A phenylalanine at the very end of the target, endoribonuclease YoeB, lies against the framework and two CDRs of the starting nanobody. It belongs to a site rich in aromatic side chains and bordered by arginines. All structures and binding outcomes described here are computed, not measured.

Target sequence: MEYRIFISKKVKKDLELIKSLPNLKKNVDNLLKLISKNPFQTPPTYEKFVGNYKGMYSRRINRQHRLVYKVEEESKAVIIVSMWNHYEF

Starting nanobody: QVQLVESGGGLVQAGGSLRLSCAASGRISGLLIMGWFRQAPGKERESVAAIEVLDGDTHYADSVKGRFTISRDNSKNTVYLQMNSLKPEDTAVYYCAAKFLNPSDPSSYVTYWGQGTQVTVSS

This is the structural model for those sequences.
Amino acid sequence: MEYRIFISKKVKKDLELIKSLPNLKKNVDNLLKLISKNPFQTPPTYEKFVGNYKGMYSRRINRQHRLVYKVEEESKAVIIVSMWNHYEF
Amino acid sequence: QVQLVESGGGLVQAGGSLRLSCAASGRISGLLIMGWFRQAPGKERESVAAIEVLDGDTHYADSVKGRFTISRDNSKNTVYLQMNSLKPEDTAVYYCAAKFLNPSDPSSYVTYWGQGTQVTVSS
């Protein structure tokens, strides 16, 4: 049974911007498909947030980009919260 | 609020070493990555090194690979930059930066910057 993917308005904008970067877009699309099937699939690895961010997870898109998502297990939903880059502070 | 305090800068001869420290204080939950940037006179600020909090993965500018090492001490919320084999081209103000998930809106980020510490490498 697949999880429903919800993408925040900010991340939708980020996804439009990366259309000009086909390798990054392909990696994101593959990762969303993996998360939809099983947000806890290993391999590949993921990291868990703790404390006030419990229920949120981070996965590697590529060397410098990460995808942060929240799992709502009761509704079988995943919210794609943010996408970030090591070089953009 | 988070505060970043750099230390360890100074004057050193070419080929020498320095160790920079950046201590983070305040509310540190949601910390994603800490890093070092530098800005030399007449140049734009550039990334030097960064370390991810969750998995410890590190990133370096090509110009410093093999010479600089970033590390983190979780118990003190401190990031270090060990700078070896220093060159005059490494002369710059070095800034610590930290990126957090926004606690009010996790779809956005908050970035804090330190005041900077001067590193001068004489020939």
């Amino acid at each position: 049974m697949e999880y429903r993917i919800f993408i925040s308005k900010k991340v939708k904008k980020d996804l439009e911007l990366i259309k000009s970067l086909p390798n990054l877009k392909k990696n994101v699309d593959n990762l969303l498909k993996l998360i939809s099937k099983n947000p806890f699939q290993t391999p590949p690895t993921y990291e868990k947030f703790v404390g006030n961010y419990k229920g949120m997870y981070s996965r590697r898109i590529n060397r410098q980009h990460r995808l942060v998502y929240k799992v709502e297990e009761e509704s079988k939903a995943v919210i794609i919260v943010s996408m970030w880059n090591h070089y953009e502070f | 609020q988070v505060q970043l305090v750099e230390s360890g800068g100074g004057l050193v001869q070419a080929g020498g070493s320095l160790r920079l420290s950046c201590a983070a204080s305040g509310r540190i939950s949601g910390l994603l990555i800490m890093g070092w940037f530098r800005q030399a006179p007449g140049k734009e600020r550039e990334s030097v090194a960064a370390i991810e909090v969750l998995d410890g993965d590190t990133h370096y500018a090509d110009s410093v690979k093999g010479r600089f090492t970033i590390s983190r001490d979780n118990s003190k919320n401190t990031v270090y930059l060990q700078m070896n084999s220093l060159k005059p081209e490494d002369t710059a103000v070095y800034y610590c930066a930290a990126k957090f998930l926004n606690p009010s809106d996790p779809s956005s980020y908050v970035t804090y910057w330190g005041q900077g510490t001067q590193v001068t490498v004489s020939s």

Numbering is sequential along each chain and follows no antibody scheme. At the start, the binder's I33, F37, A97, K99 and T111 surround target F89. Binder L32 and L101 rest on target F49, while binder E52 and D57 form salt bridges with target R66. This design is the initial running best.

## Candidate 1: positions 59 and 97

H59->T/A97->Y reduces predicted binding and is not kept. In the running best, CDR2 residue H59 lies against target H86, and CDR3 residue A97 against target F89. The candidate has no reliable pose, so its contacts are unknown. Threonine may give up ring packing, or tyrosine may crowd F89, but the effects cannot be separated.

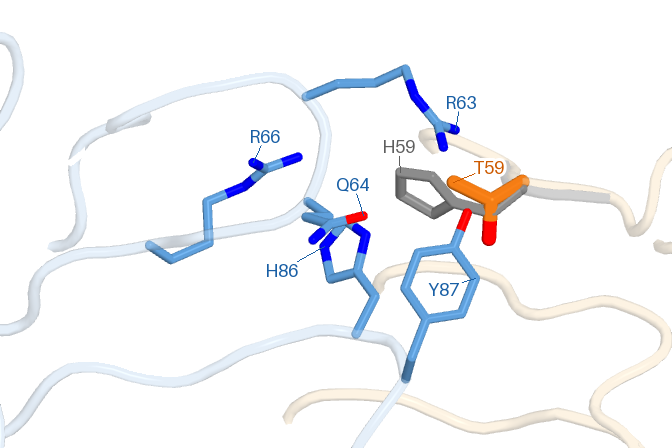
H59->T, laid onto the earlier pose, with the old side chain in gray, the new one in orange and target residues including R66, H86 and Y87 in blue. Here and below, any dashes link polar atoms that lie close in one sampled model; the text goes by what most predictions agree on, which may be fewer bonds.

## Candidate 2: positions 35 and 98

With G35->R/A98->D, predicted binding is reduced, and the starting design stays. Binder G35 in CDR1 and A98 in CDR3 only graze target F89, and the substituted nanobody cannot be placed with confidence. Both substitutions put charge near a nonpolar ring, where the cost of shedding water may go unrepaid.

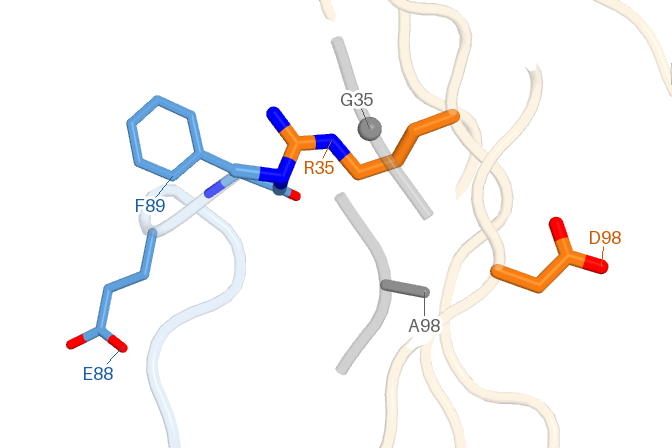
G35->R/A98->D beside target E88 and F89.

## Candidate 3: positions 29 and 35

S29->D/G35->V improves predicted binding, and this CDR1 pair enters the running best. D29 keeps the serine's packing against target Y53 and adds hydrogen bonds to target N52, including its backbone. V35 rests on target F89, which glycine hardly reached. A hydrogen-bond acceptor suits the asparagine and a compact nonpolar group suits the ring, so either or both may account for the gain.

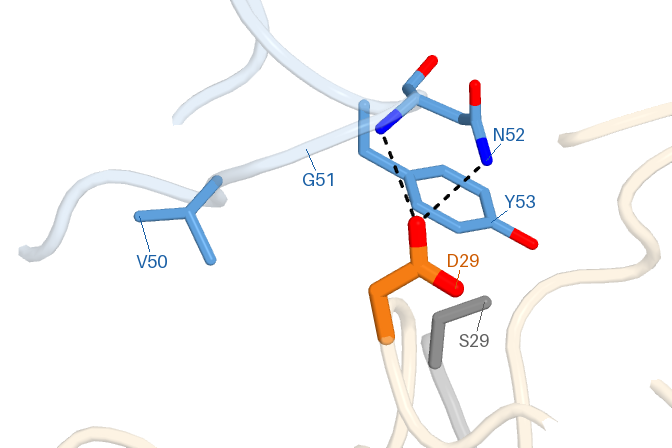
S29->D with target V50, G51, N52 and Y53.

## Candidate 4: positions 35 and 52

Predicted binding is greatly reduced by V35->Y/E52->Y, which is discarded. Before the change, V35 contacts target F89, while E52 in CDR2 forms a salt bridge with target R66, hydrogen-bonds to H86 and lies against W84 and H86. No dependable pose emerges afterward. Tyrosine removes the charge at position 52 and may be too large at position 35.

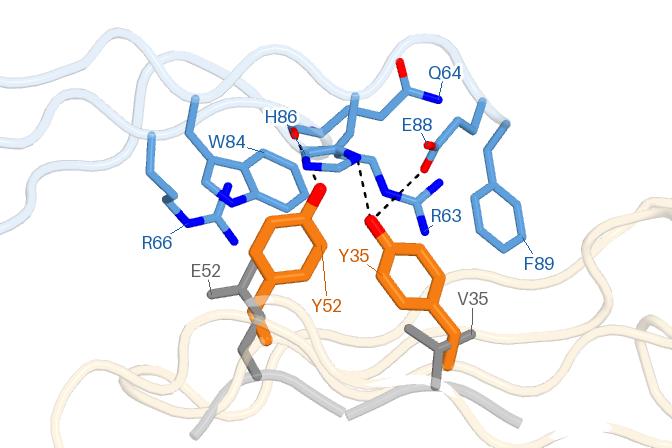
V35->Y/E52->Y among target R66, W84, H86 and F89.

## Candidate 5: position 32

L32->W alone sharply reduces predicted binding and is not adopted. The CDR1 leucine touches both F49 and W84 of the target, whereas the tryptophan variant has no trustworthy placement. The space between these target rings probably accommodates leucine but not a rigid indole.

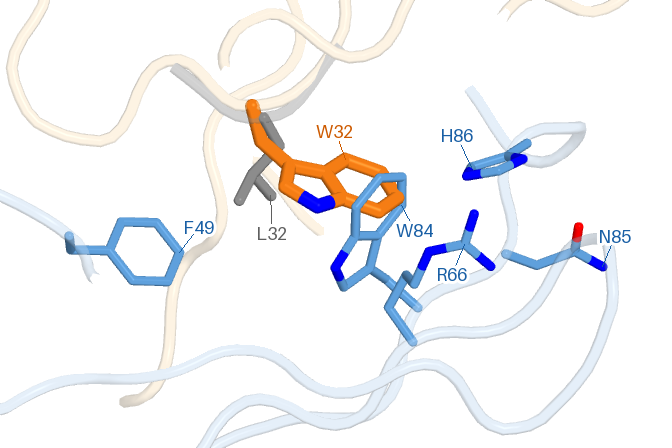
L32->W, superimposed on the earlier pose, near target F49, W84 and H86.

## Candidate 6: positions 28 and 111

For I28->T/T111->V, predicted binding is improved, and both substitutions are carried forward. Position 28 in CDR1 has no lasting target contact with either side chain. In CDR3, V111 meets target F89 as threonine did, but with a methyl replacing the hydroxyl, plausibly a better match for the ring. Its contribution is not isolated, however. Elsewhere, binder D29 gains contact with target G51, and the backbone of binder L101 loses its hydrogen bond to target Y53.

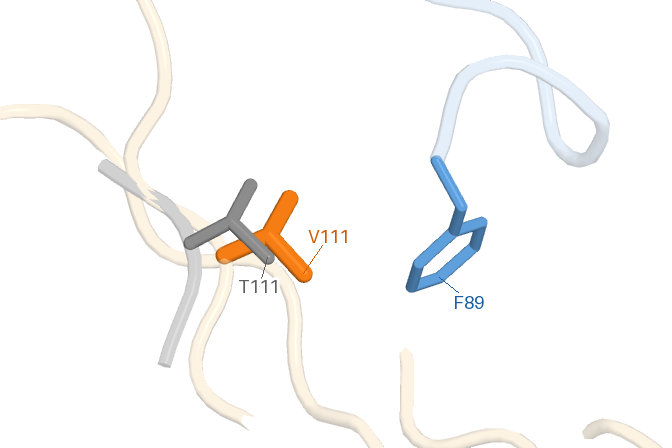
T111->V next to target F89.

## Candidate 7: position 101

L101->H leaves predicted binding greatly reduced, so the leucine stays. This CDR3 residue lies against target F49 and Y53, and with histidine the complex is no longer modelled confidently. A flat, polar imidazole seems a poor replacement for an aliphatic side chain on this patch.

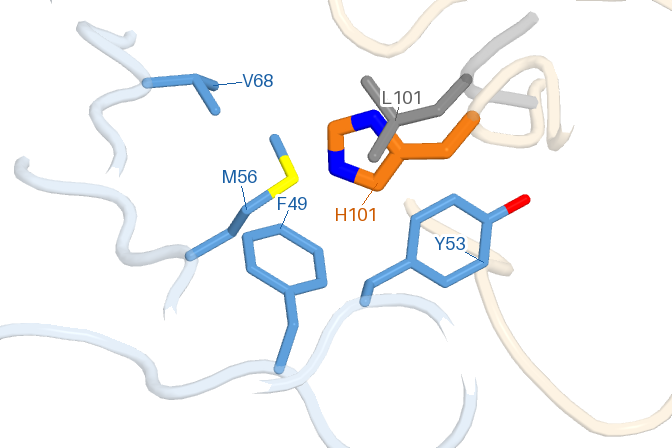
L101->H with target F49, Y53, M56 and V68.

## Candidate 8: position 98

Predicted binding is reduced with A98->V, and the running best stands. Valine, like alanine, only brushes target F89. The backbone of binder L101 regains its hydrogen bond to target Y53, while binder D29 loses contact with target G51. These shifts do not clearly explain the result.

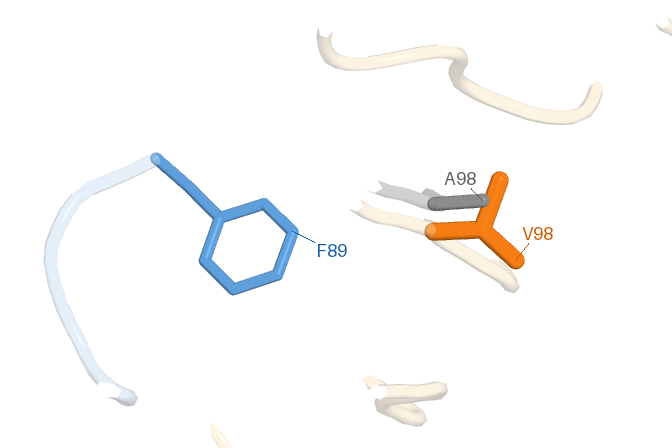
A98->V near target F89.

## Candidate 9: positions 50 and 109

A50->F/Y109->V gives improved predicted binding and becomes the running best. In CDR2, A50 makes no steady contact, whereas F50 reaches target H86 and Y87. In CDR3, Y109 rests on target W84, whereas V109 only skims S82 and W84. Binder E52 shifts its packing from target H86 to R66, and binder D29 and I33 lose contact with target G51 and F89, respectively. The new aromatic packing at position 50 is a plausible source of the gain, although neither substitution is tested alone.

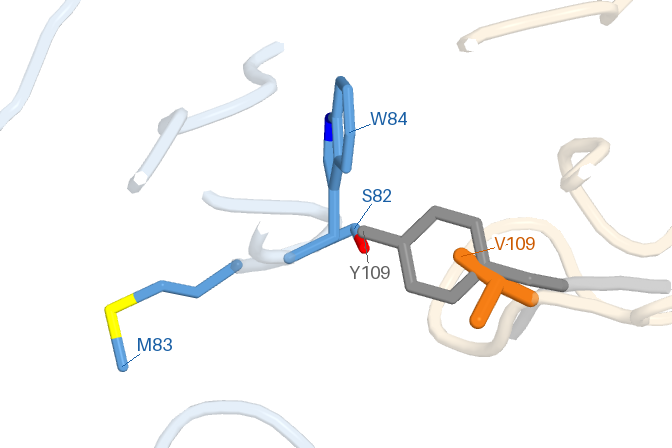
Y109->V beside target S82, M83 and W84.

## Candidate 10: positions 33 and 50

I33->T/F50->L strongly reduces predicted binding and is dropped. In CDR1, I33 lies against target W84 and H86, while T33 instead hydrogen-bonds to H86 and touches F89. L50 retains the contacts of F50 with target H86 and Y87. Binder H59 gains packing and a hydrogen bond with target Y87, and binder E52 moves its packing back from R66 to H86. The added hydrogen bonds apparently fail to compensate for smaller nonpolar surfaces against the target's rings.

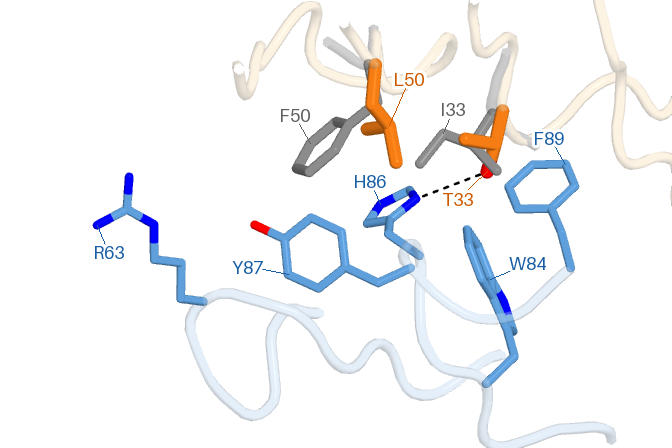
I33->T/F50->L with target W84, H86, Y87 and F89.

## Candidate 11: positions 33 and 55

With I33->Y/D55->L, predicted binding is greatly reduced, and neither substitution is kept. In the running best, I33 contacts target W84 and H86, while D55 in CDR2 touches target E47 and forms salt bridges with R60 and R66. The candidate's pose is too uncertain to interpret. Tyrosine may overfill position 33, and leucine cannot pair with the arginines' charge.

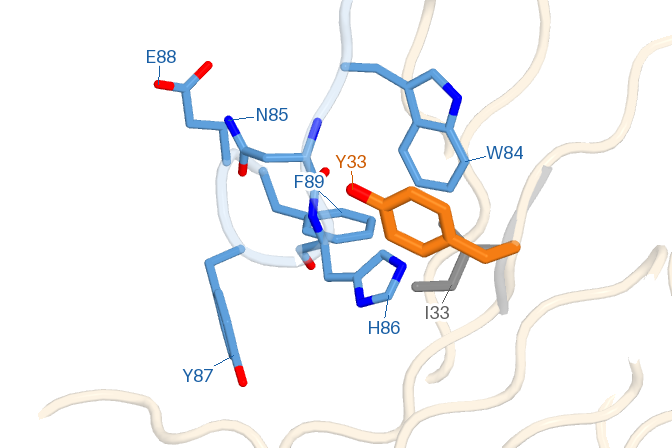
I33->Y, overlaid on the earlier pose, near target W84, H86 and F89.

## Candidate 12: position 108

S108->E improves predicted binding and joins the running best. The CDR3 serine has no persistent contact, but the longer glutamate lies against target K10. Their opposite charges may help, although no salt bridge is seen. Nearby, binder K99 gains a hydrogen bond to target N85, the binder L101 backbone bonds to target Y53 again, and binder V109 settles against target W84. Binder R27 loses a hydrogen bond to Y53. Part of the benefit may therefore come from a better-seated CDR3.

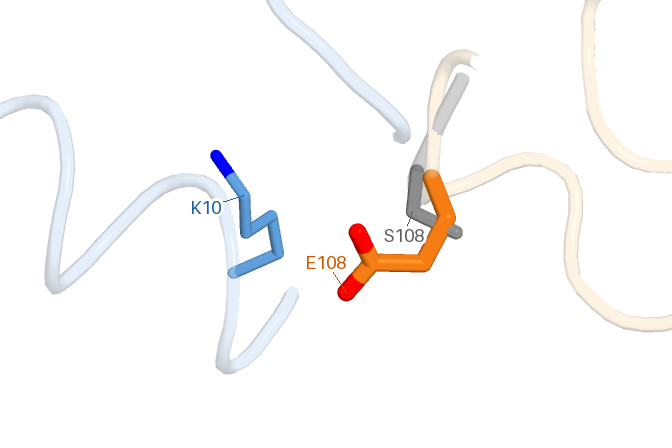
S108->E alongside target K10.

## Candidate 13: positions 57 and 103

Predicted binding is essentially unchanged by D57->S/P103->G, so the running best is retained. Serine in CDR2 gives up the salt bridges of D57 with target R60 and R66, while position 103 in CDR3 only grazes target Y53 either way. Binder R27 gains a hydrogen bond to Y53 as the L101 backbone loses one, and binder P106 meets target V81. Either these salt bridges contribute little overall, or the other changes offset their loss.

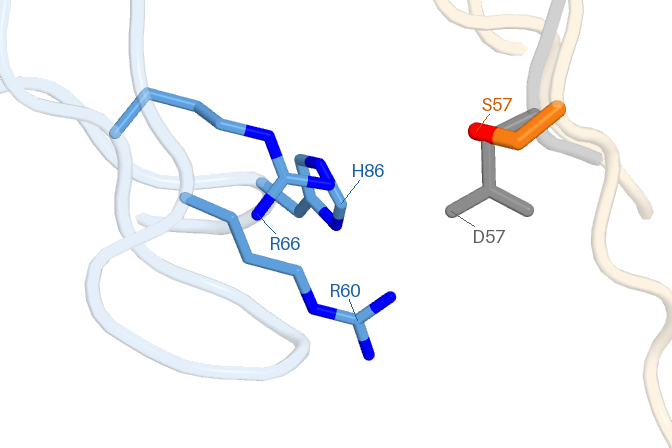
D57->S with target R60, R66 and H86.

## Candidate 14: positions 32 and 50

L32->I/F50->H greatly reduces predicted binding and is set aside. I32 keeps the leucine's contact with target W84 but loses F49, and H50 lies on target Y87 where F50 lay on H86. Among other shifts, binder I33 and E52 both come away from W84, and binder K99 loses its hydrogen bond to target N85. Altered branching at position 32, greater polarity at position 50, or both may loosen the fit against the target's rings.

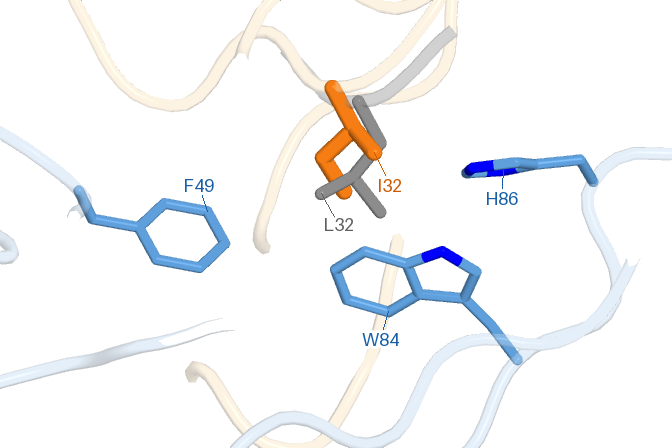
L32->I near target F49, W84 and H86.

## Candidate 15: position 54

After L54->K, predicted binding is reduced, and leucine is retained. The CDR2 lysine preserves contact with target E47 and F49 and also reaches K48. Elsewhere, binder P106 meets target M56, but binder E108 leaves target K10 and binder K99 loses its hydrogen bond to target N85. A positive charge near target K48 may outweigh any attraction to E47.

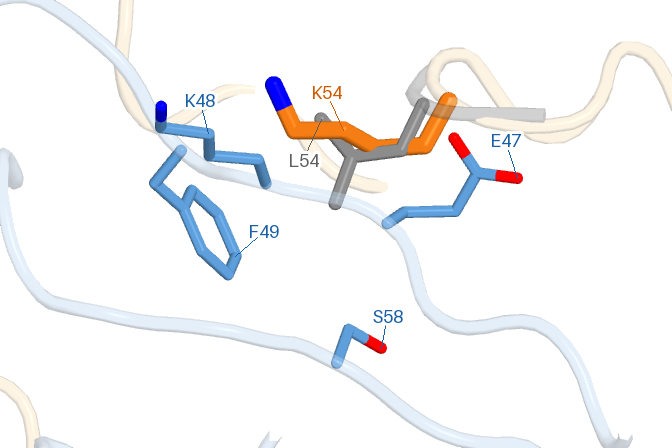
L54->K beside target E47, K48 and F49.

## Candidate 16: positions 52 and 98

E52->H/A98->F reduces predicted binding and is not carried forward. H52 hydrogen-bonds to target R66 and H86 and lies against both, as well as W84, but it lacks the glutamate's salt bridge. F98 loses even the alanine's marginal contact with target F89. Among other changes, binder D55 switches its salt bridge from target R60 to R66, and binder V109 leaves W84. The lost charge may matter, but so may bulk at position 98, where valine alone was unfavorable.

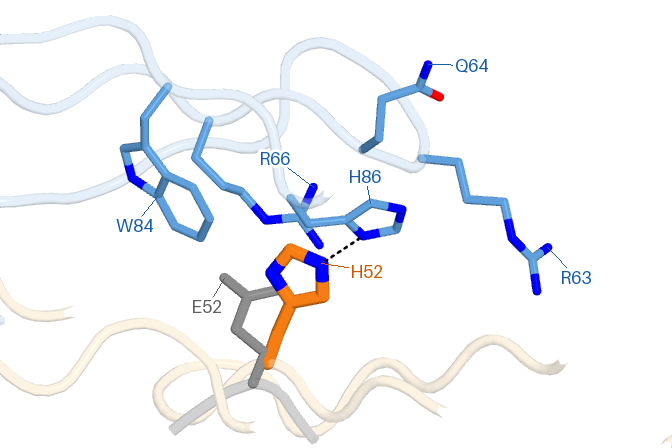
E52->H with target R66, W84 and H86.

## Candidate 17: positions 29 and 101

Predicted binding is reduced for D29->Q/L101->I, leaving the running best in place. D29 hydrogen-bonds to target N52 and rests on Y53, whereas Q29 bonds to the N52 backbone and rests on G51. I101 still contacts target F49 and Y53 but loses the backbone hydrogen bond to Y53, and binder K99 loses its bond to target N85. Both substitutions are modest, which suggests that local geometry matters at one or both positions.

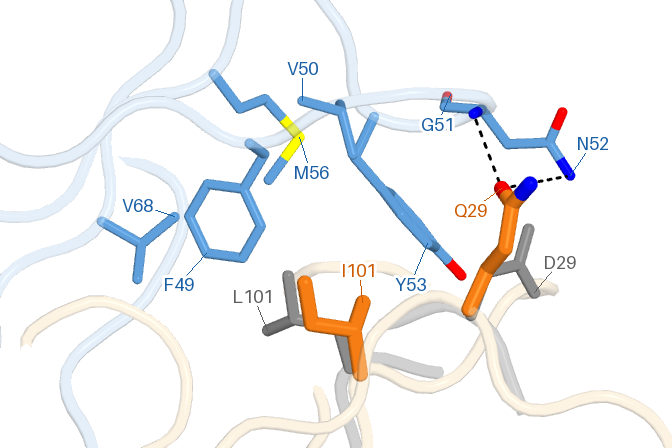
D29->Q/L101->I among target F49, G51, N52 and Y53.

## The final design

The overall best is candidate 12, whose predicted binding is greatly improved over the start and whose interface is confidently modelled. It carries I28->T/S29->D/G35->V/A50->F/S108->E/Y109->V/T111->V.

Final sequence: QVQLVESGGGLVQAGGSLRLSCAASGRTDGLLIMVWFRQAPGKERESVAFIEVLDGDTHYADSVKGRFTISRDNSKNTVYLQMNSLKPEDTAVYYCAAKFLNPSDPSEVVVYWGQGTQVTVSS

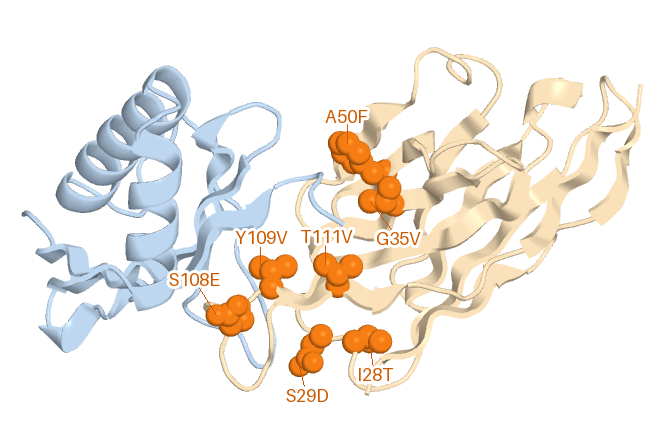
The whole final complex, with the target in pale blue, the binder in pale orange and side chains that differ from the start as orange spheres.

## What the predictions favor

The predictions favor a nonpolar enclosure for target F89, formed by binder V35, F37, A97, V111, W113 and the side chain of K99. Valines at positions 35 and 111 suit it, although each arrived with a second substitution. Across target F49, Y53, W84 and H86, the preferred binder residues are leucine at 32, 54 and 101, isoleucine at 33 and phenylalanine at 50. The evidence is most direct for the leucines, each of which was replaced on its own.

Acidic binder residues are favored around this core: D29 at target N52, E52 at R66 and H86, D55 at R60, and E108 at K10. Only E108 has an isolated benefit, and the salt bridges of D57 may be dispensable.

The predictions argue against large or charged side chains at binder positions 35, 97 and 98, bulky rings at 32 and 33, and polar or positive replacements for the residues that cover the target's rings. They favor closely fitting nonpolar side chains at the center of the site and acidic ones at its edge.